The target was cellulose synthase from Sphaerotilaceae.

Target sequence: MKRPTSDHDYHQQHQCSRQWRPFLLCLGQELAERLGPDGARALMRRLGGAMSRERPLPALELLPDLEAAMNTLWSDMDWGWVELQDTGDALRIVHHCAPLDAAFGVSARAWSGALLEGAYEQWLKAAGAGERLRVRQMPGSSNSPDTTLVFVLTS

Starting nanobody, numbered sequentially along the chain: QVQLVESGGGSVQAGGSLRLSCAASGSISSIYAMGWFRQAPGKEREGVAALSRNGTYTYYADSVKGRFTVSLDNAKNTVYLQMNSLKPEDTALYYCAAAEFRVGVLINSVFYDYWGQGTQVTVSA

Predicted starting complex, target first:
């Protein structure tokens, strides 16, 4: 393993189990090659939805309680944490310290965030979000030097 | 599914008061939140006030805080908007809306599934 050159490099190198990391990196490369970016995104959205379906949230009405419940589940998985923001125009979803770069590599940022799109969309639809509402990663959030990803729930 | 019928609009002089009503009928058991939106001529529709049916949340736009009060009569399935200290800037078509989304009371129109036809409020100087 190359010695890290920044705090970000160190953190990224330790966010995924050494047992699984070489397999996931190769899997991500194969998915991108076989499916292309759109196909890889579609698969990731389905996988994120399935992960959230297996870990349902309780029926909650307050935004801070929903955020806390999501963070209990994320913490249990070592998948970082989330901040939920009502901006008046949308519900913003700010996910910190996702392990996606550590698992699939930085080159997978074009499609790997779709996993969280699917995960959040499943939870929010179960909370009553209508069929027209989608979770979409905000443009430019994948350019962050850290592992923070930003999404919106909107039509 | 859900029908919303507004009433109580009209003309009033600045400083006056109006009370809007919105009766909900149909499959209302799925409705979590109800709210009021308005659209002035040449402007986009904006959120005014909303509340959850169980009473845990109430929201107001900054432009109406302290002047407007939203309330709900669950026995009649009717939401009200009490508008006091009206200003000419409050002139708009006011819409009632209802949402099934259970997470927080958001005055963002994208989360509202059902809409009334609107009732006109005109405030003269």

All structures and binding changes here were predicted by computer rather than measured.

The first variant changed the binder's serine 109 to tyrosine, and predicted affinity fell. Ser109, in the CDR3 loop, had made no steady contact with the target, and the variant could not be placed with confidence, so the contacts do not explain the loss. The starting design remained the incumbent.

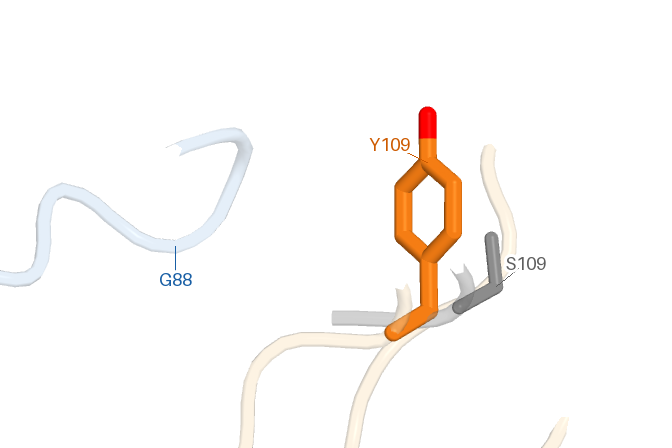
Serine 109 to tyrosine near target Gly88, with the old side chain in gray, the new one in orange and the target in blue. Throughout, dashed lines are the polar contacts of just the one model drawn; the description keeps to bonds found in a majority of the models.

Relative to the incumbent, mutating asparagine 108 to tryptophan was predicted to disfavor complex formation. This CDR3 asparagine had rested against target Gly88 and Asp89 and hydrogen-bonded to their backbone. Tryptophan gave no reliable binding geometry, perhaps because its large ring could not fit so close to that loop.

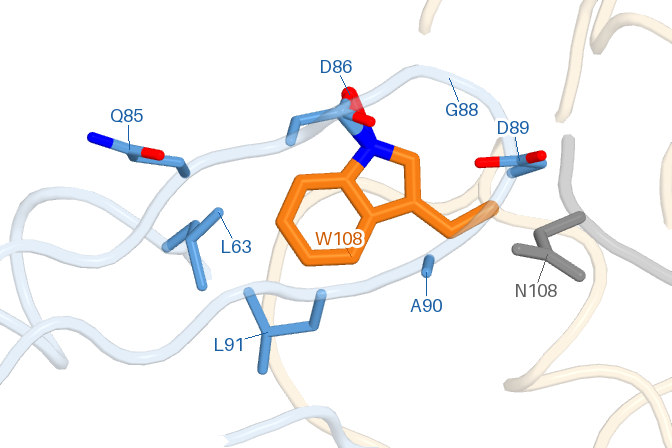
Asparagine 108 to tryptophan beside target Asp86, Gly88, Asp89 and Ala90.

The predicted effect of combining threonine 56 to tyrosine, phenylalanine 101 to histidine and arginine 102 to proline was a drop in computed affinity. Thr56, in CDR2, had only grazed target Glu61. In CDR3, Phe101 had packed against target Leu124, Ala127, Gly128 and Ala129, while Arg102 had made a backbone-to-backbone hydrogen bond with Ala127. Histidine is more polar than phenylalanine and proline lacks a backbone NH, but no single mutation could be blamed.

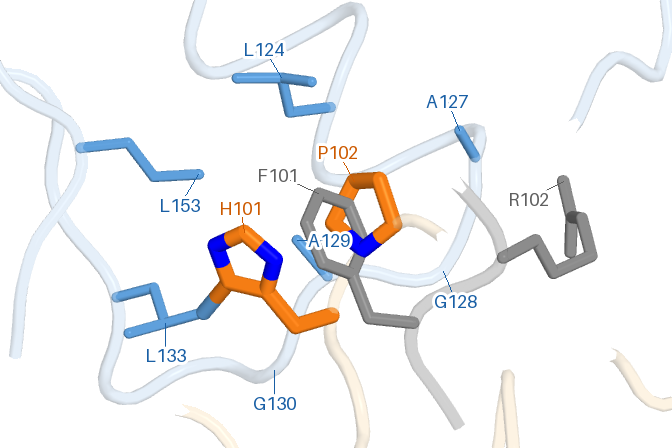
Phenylalanine 101 to histidine and arginine 102 to proline near target Leu124, Ala127 and Gly128.

Changing arginine 102 to lysine alone brought a predicted loss in complex formation. Besides its contacts with target Ala127, the arginine had hydrogen-bonded to the backbone of Ala126, at the end of a helix. Lysine kept the charge yet left the pose uncertain, suggesting that arginine's flat, hydrogen-bonding guanidinium group mattered.

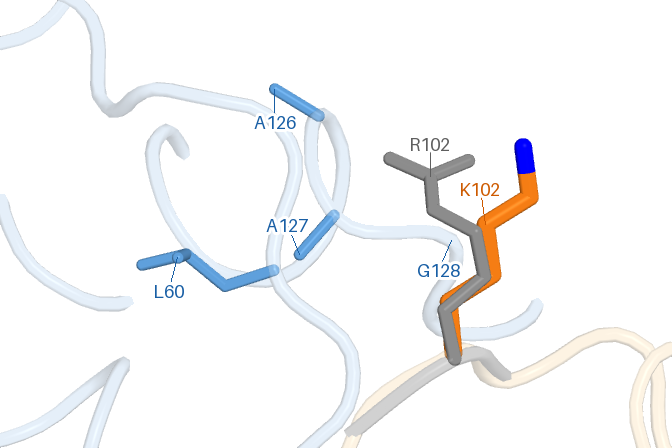
Arginine 102 to lysine beside target Ala126, Ala127 and Gly128.

With tyrosine 57 changed to glutamate in CDR2, computed affinity decreased. The tyrosine had leaned on target Leu62. No dependable pose emerged, but glutamate is a poor partner for leucine and may also have been repelled by the neighboring target Glu61.

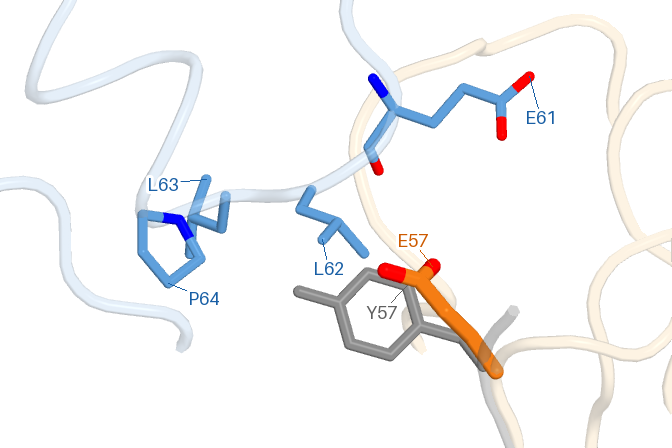
Tyrosine 57 to glutamate, overlaid on the incumbent's pose, near target Glu61 and Leu62.

Mutating tyrosine 32 to lysine in CDR1 seemed to disfavor the modelled complex. Tyr32 had packed against target Glu61. A lysine might in principle pair with that acid, but no convincing arrangement appeared, so the ring may have been more useful here than a complementary charge.

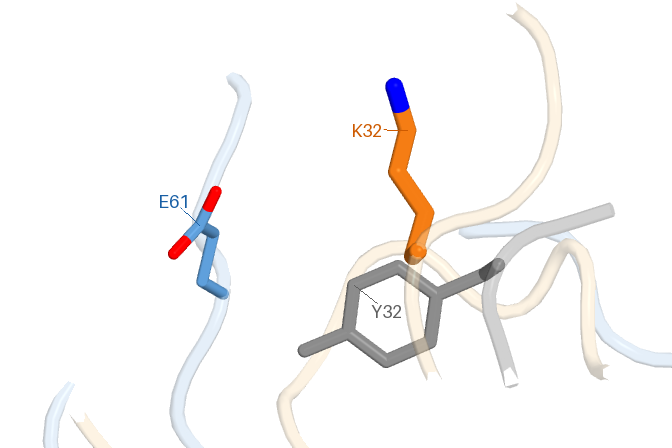
Tyrosine 32 to lysine beside target Glu61.

Together, asparagine 54 to aspartate, phenylalanine 101 to leucine and arginine 102 to lysine were expected to weaken binding. Asn54, in CDR2, had hydrogen-bonded to target Glu61, which aspartate would tend to repel, and leucine offered less packing surface than Phe101. The lysine had already brought a predicted loss on its own, however, so the cost of the other two was unclear.

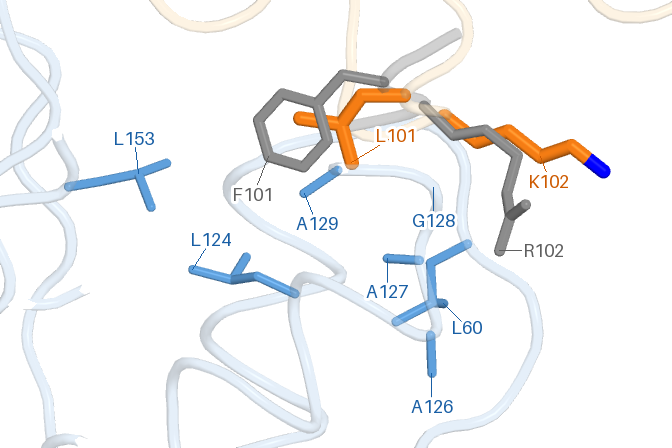
Phenylalanine 101 to leucine and arginine 102 to lysine near target Leu124, Ala126 and Ala127.

For glutamate 100 to aspartate in CDR3, the computed consequence was a loss in complex formation. Glu100 had only brushed target Ala127 and Gly128, and the shorter acid gave no trustworthy pose. Such light contacts offered little explanation.

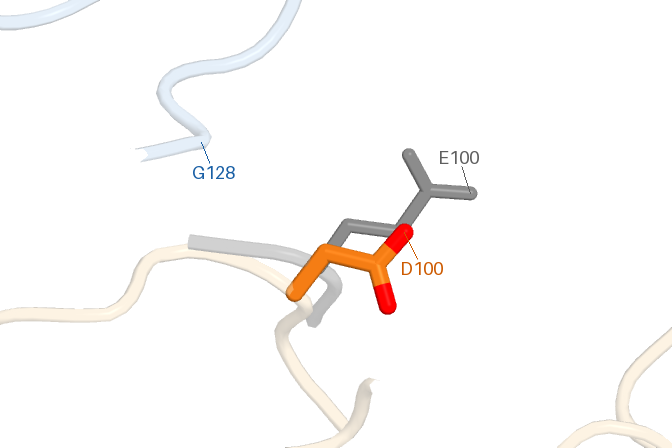
Glutamate 100 to aspartate beside target Gly128.

When tyrosine 57 to lysine, arginine 102 to aspartate and valine 105 to isoleucine came together, predicted affinity dropped. The variant gave up both the ring against target Leu62 and the arginine at Ala126, whereas Val105 had scarcely reached target Asp86. An acid probably suited the carbonyls at that helix end poorly, though its effect was not isolated.

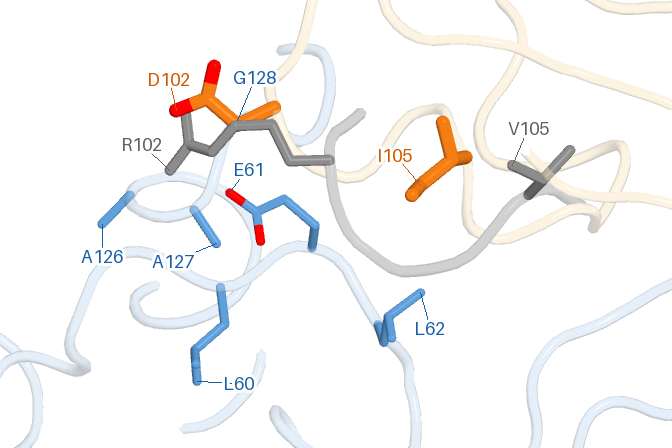
Arginine 102 to aspartate and valine 105 to isoleucine, with target Glu61, Leu62, Ala126 and Ala127.

Compared with the incumbent, still the starting design, arginine 102 to tyrosine was predicted to disfavor the complex. The variant could not be positioned reliably. Apparently an aromatic ring, like lysine, could not replace arginine against target Ala126 and Ala127.

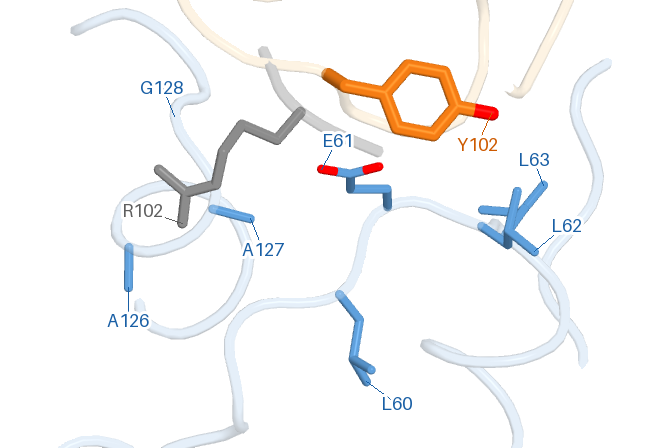
Arginine 102 to tyrosine, overlaid on the incumbent's pose, near target Ala126 and Ala127.

The expected effect of valine 103 to isoleucine, serine 109 to tyrosine and phenylalanine 111 to leucine was stronger binding, and this CDR3 variant became the incumbent. Ile103 kept valine's contacts with target Leu63 and Leu66 and also reached Leu62. Tyr109 lay against target Gly88 and Asp89, with a backbone-to-backbone hydrogen bond to Gly88. Leu111 touched only target Leu153, where phenylalanine had also met Ala90, Leu91 and Leu133.

Fuller coverage of the leucine patch by Ile103 may have helped, but the credit belonged to the combination. Tyr109 alone had been unfavorable, so either its effect depended on its neighbors or they outweighed it.

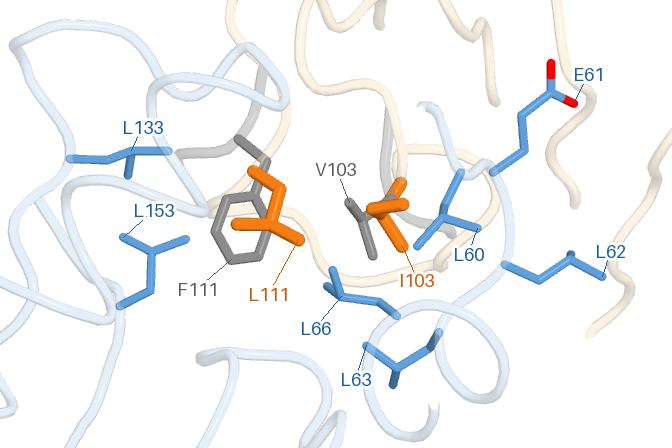
Valine 103 to isoleucine and phenylalanine 111 to leucine among target Leu62, Leu63, Leu66, Leu133 and Leu153.

Pairing tyrosine 112 to glycine with aspartate 113 to phenylalanine brought a large predicted loss. Both CDR3 residues had held target Arg132, Tyr112 through a backbone hydrogen bond and Asp113 through a salt bridge. Phenylalanine removed the charge and glycine may have loosened the loop, either of which could explain why no clear pose survived.

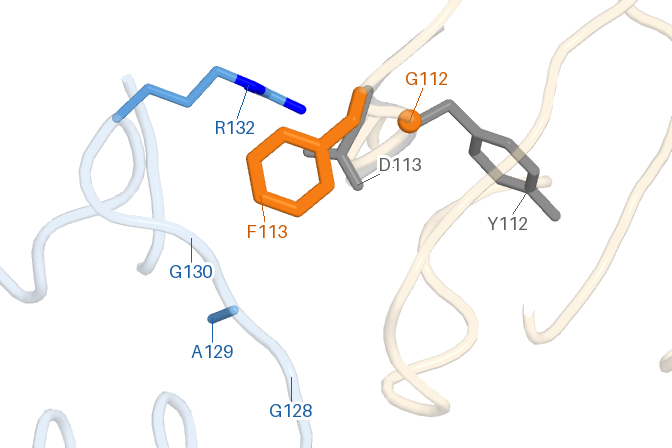
Tyrosine 112 to glycine and aspartate 113 to phenylalanine, overlaid on the incumbent's pose, near target Gly130 and Arg132.

With asparagine 108 changed to serine, computed affinity rose sharply, making this the new incumbent. In the previous one, Asn108 had hydrogen-bonded to target Asp86 and the backbone of Ala90. Serine kept those bonds, added others to the backbone of Thr87 and Gly88, and engaged Asp86 through its own backbone. The binder's Leu106 and Ile107 also gained contacts with Asp86, although Tyr32 let go of target Glu61. The smaller side chain probably allowed CDR3 to settle closer to the target loop.

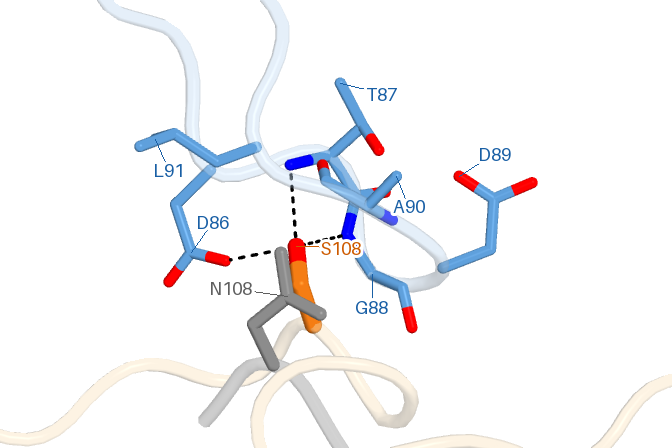
Asparagine 108 to serine beside target Asp86, Thr87, Gly88 and Ala90.

Against that incumbent, serine 108 to tyrosine with leucine 111 to methionine seemed to strongly disfavor the modelled complex. Ser108 had been bonded into the target loop, and Leu111 had rested on target Leu91 and Leu153. The new geometry was uncertain. Crowding at position 108 would fit the earlier tryptophan result, though methionine may have contributed.

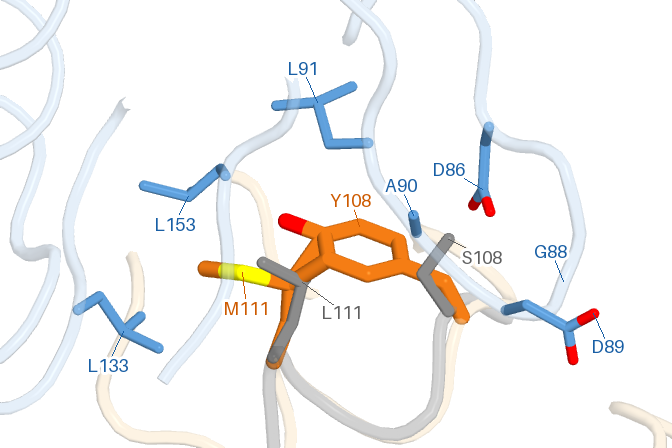
Serine 108 to tyrosine and leucine 111 to methionine near target Asp86, Gly88, Leu91 and Leu153.

Tyrosine 32 to asparagine with asparagine 54 to serine was predicted to strengthen binding, and both mutations were carried forward. By then neither original residue had a steady target contact. Asn32 made none either and Ser54 only skimmed target Glu61, leaving the gain unexplained.

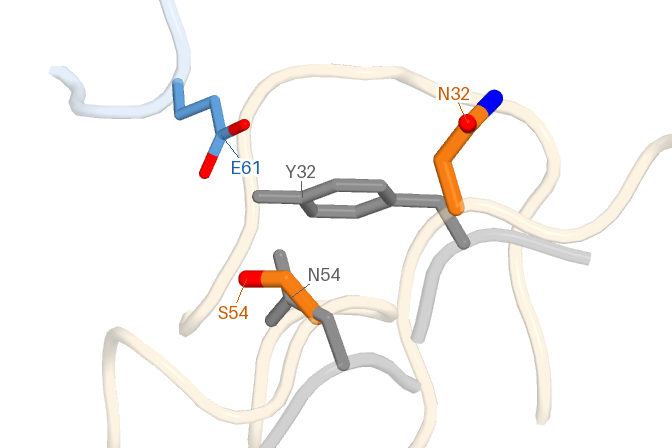
Tyrosine 32 to asparagine and asparagine 54 to serine near target Glu61.

For glycine 104 to threonine in CDR3, the computed consequence was a gain in complex formation, and the variant became the incumbent. Glycine had made a backbone-to-backbone hydrogen bond with target Glu61. Threonine preserved it, packed against Glu61 and used its hydroxyl to bond to that residue's backbone, plausibly reinforcing an existing anchor.

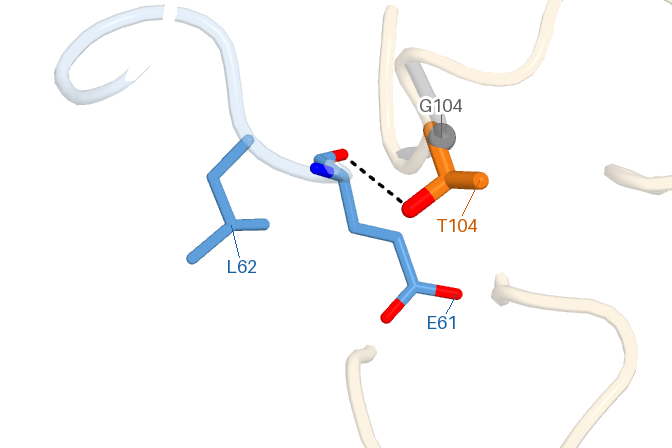
Glycine 104 to threonine beside target Glu61 and Leu62.

On reverting serine 108 to asparagine, predicted affinity fell steeply, so serine stayed. Asparagine still bonded to target Asp86 and Ala90, but lost the bonds to Thr87 and Gly88 and the one from its own backbone to Asp86. The binder's Leu106 also came away from target Leu63 and Asp86, and Val110 lost its backbone bond to target Asp89. Even a modestly larger side chain seemed to disturb the surrounding stretch of CDR3.

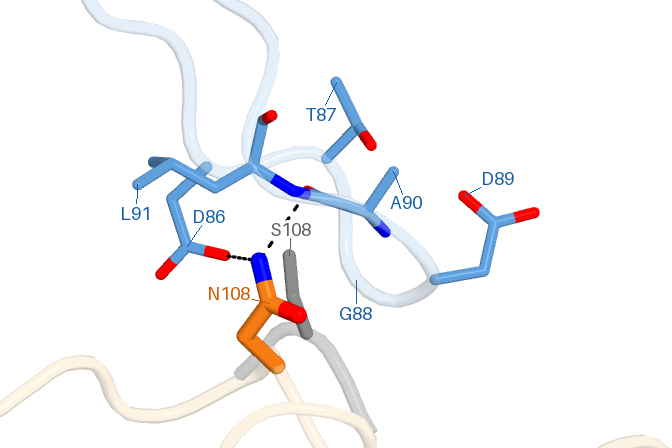
Serine 108 to asparagine beside target Asp86, Thr87, Gly88 and Ala90.

The best design overall carried Asn32, Ser54, Ile103, Thr104, Ser108, Tyr109 and Leu111. It had a confidently modelled interface and was predicted to bind far better than the starting nanobody.

Final sequence: QVQLVESGGGSVQAGGSLRLSCAASGSISSINAMGWFRQAPGKEREGVAALSRSGTYTYYADSVKGRFTVSLDNAKNTVYLQMNSLKPEDTALYYCAAAEFRITVLISYVLYDYWGQGTQVTVSA

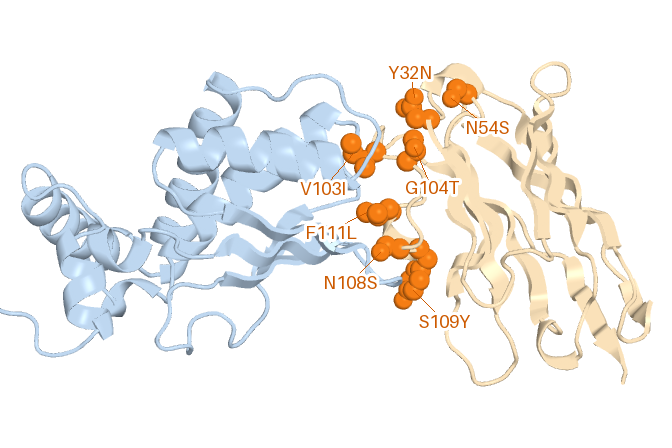
The final complex, with the target in pale blue, the binder in pale orange and side chains that differ from the start as orange spheres.

Against this target, the predictions favored an interface carried by CDR3, combining backbone hydrogen bonds with hydrophobic packing. The clearest preference was for a small, polar serine at binder position 108, against target Asp86 through Ala90. Threonine at 104 suited target Glu61, arginine at 102 suited the helix end at Ala126 and Ala127, and an acid at 113 paired with target Arg132.

The favored packing put Tyr57 on target Leu62, Phe101 on target Leu124, Ile103 across target Leu62, Leu63 and Leu66, and Leu111 on target Leu91 and Leu153. Positions 101, 103, 111 and 113 were changed only in combinations, so their individual needs were less certain, and Tyr109 was favored only alongside other mutations. The predictions argued against side chains larger than serine at 108, replacing Arg102 even with lysine, putting a charge at 57, shortening Glu100, or giving up Tyr112 and Asp113 together.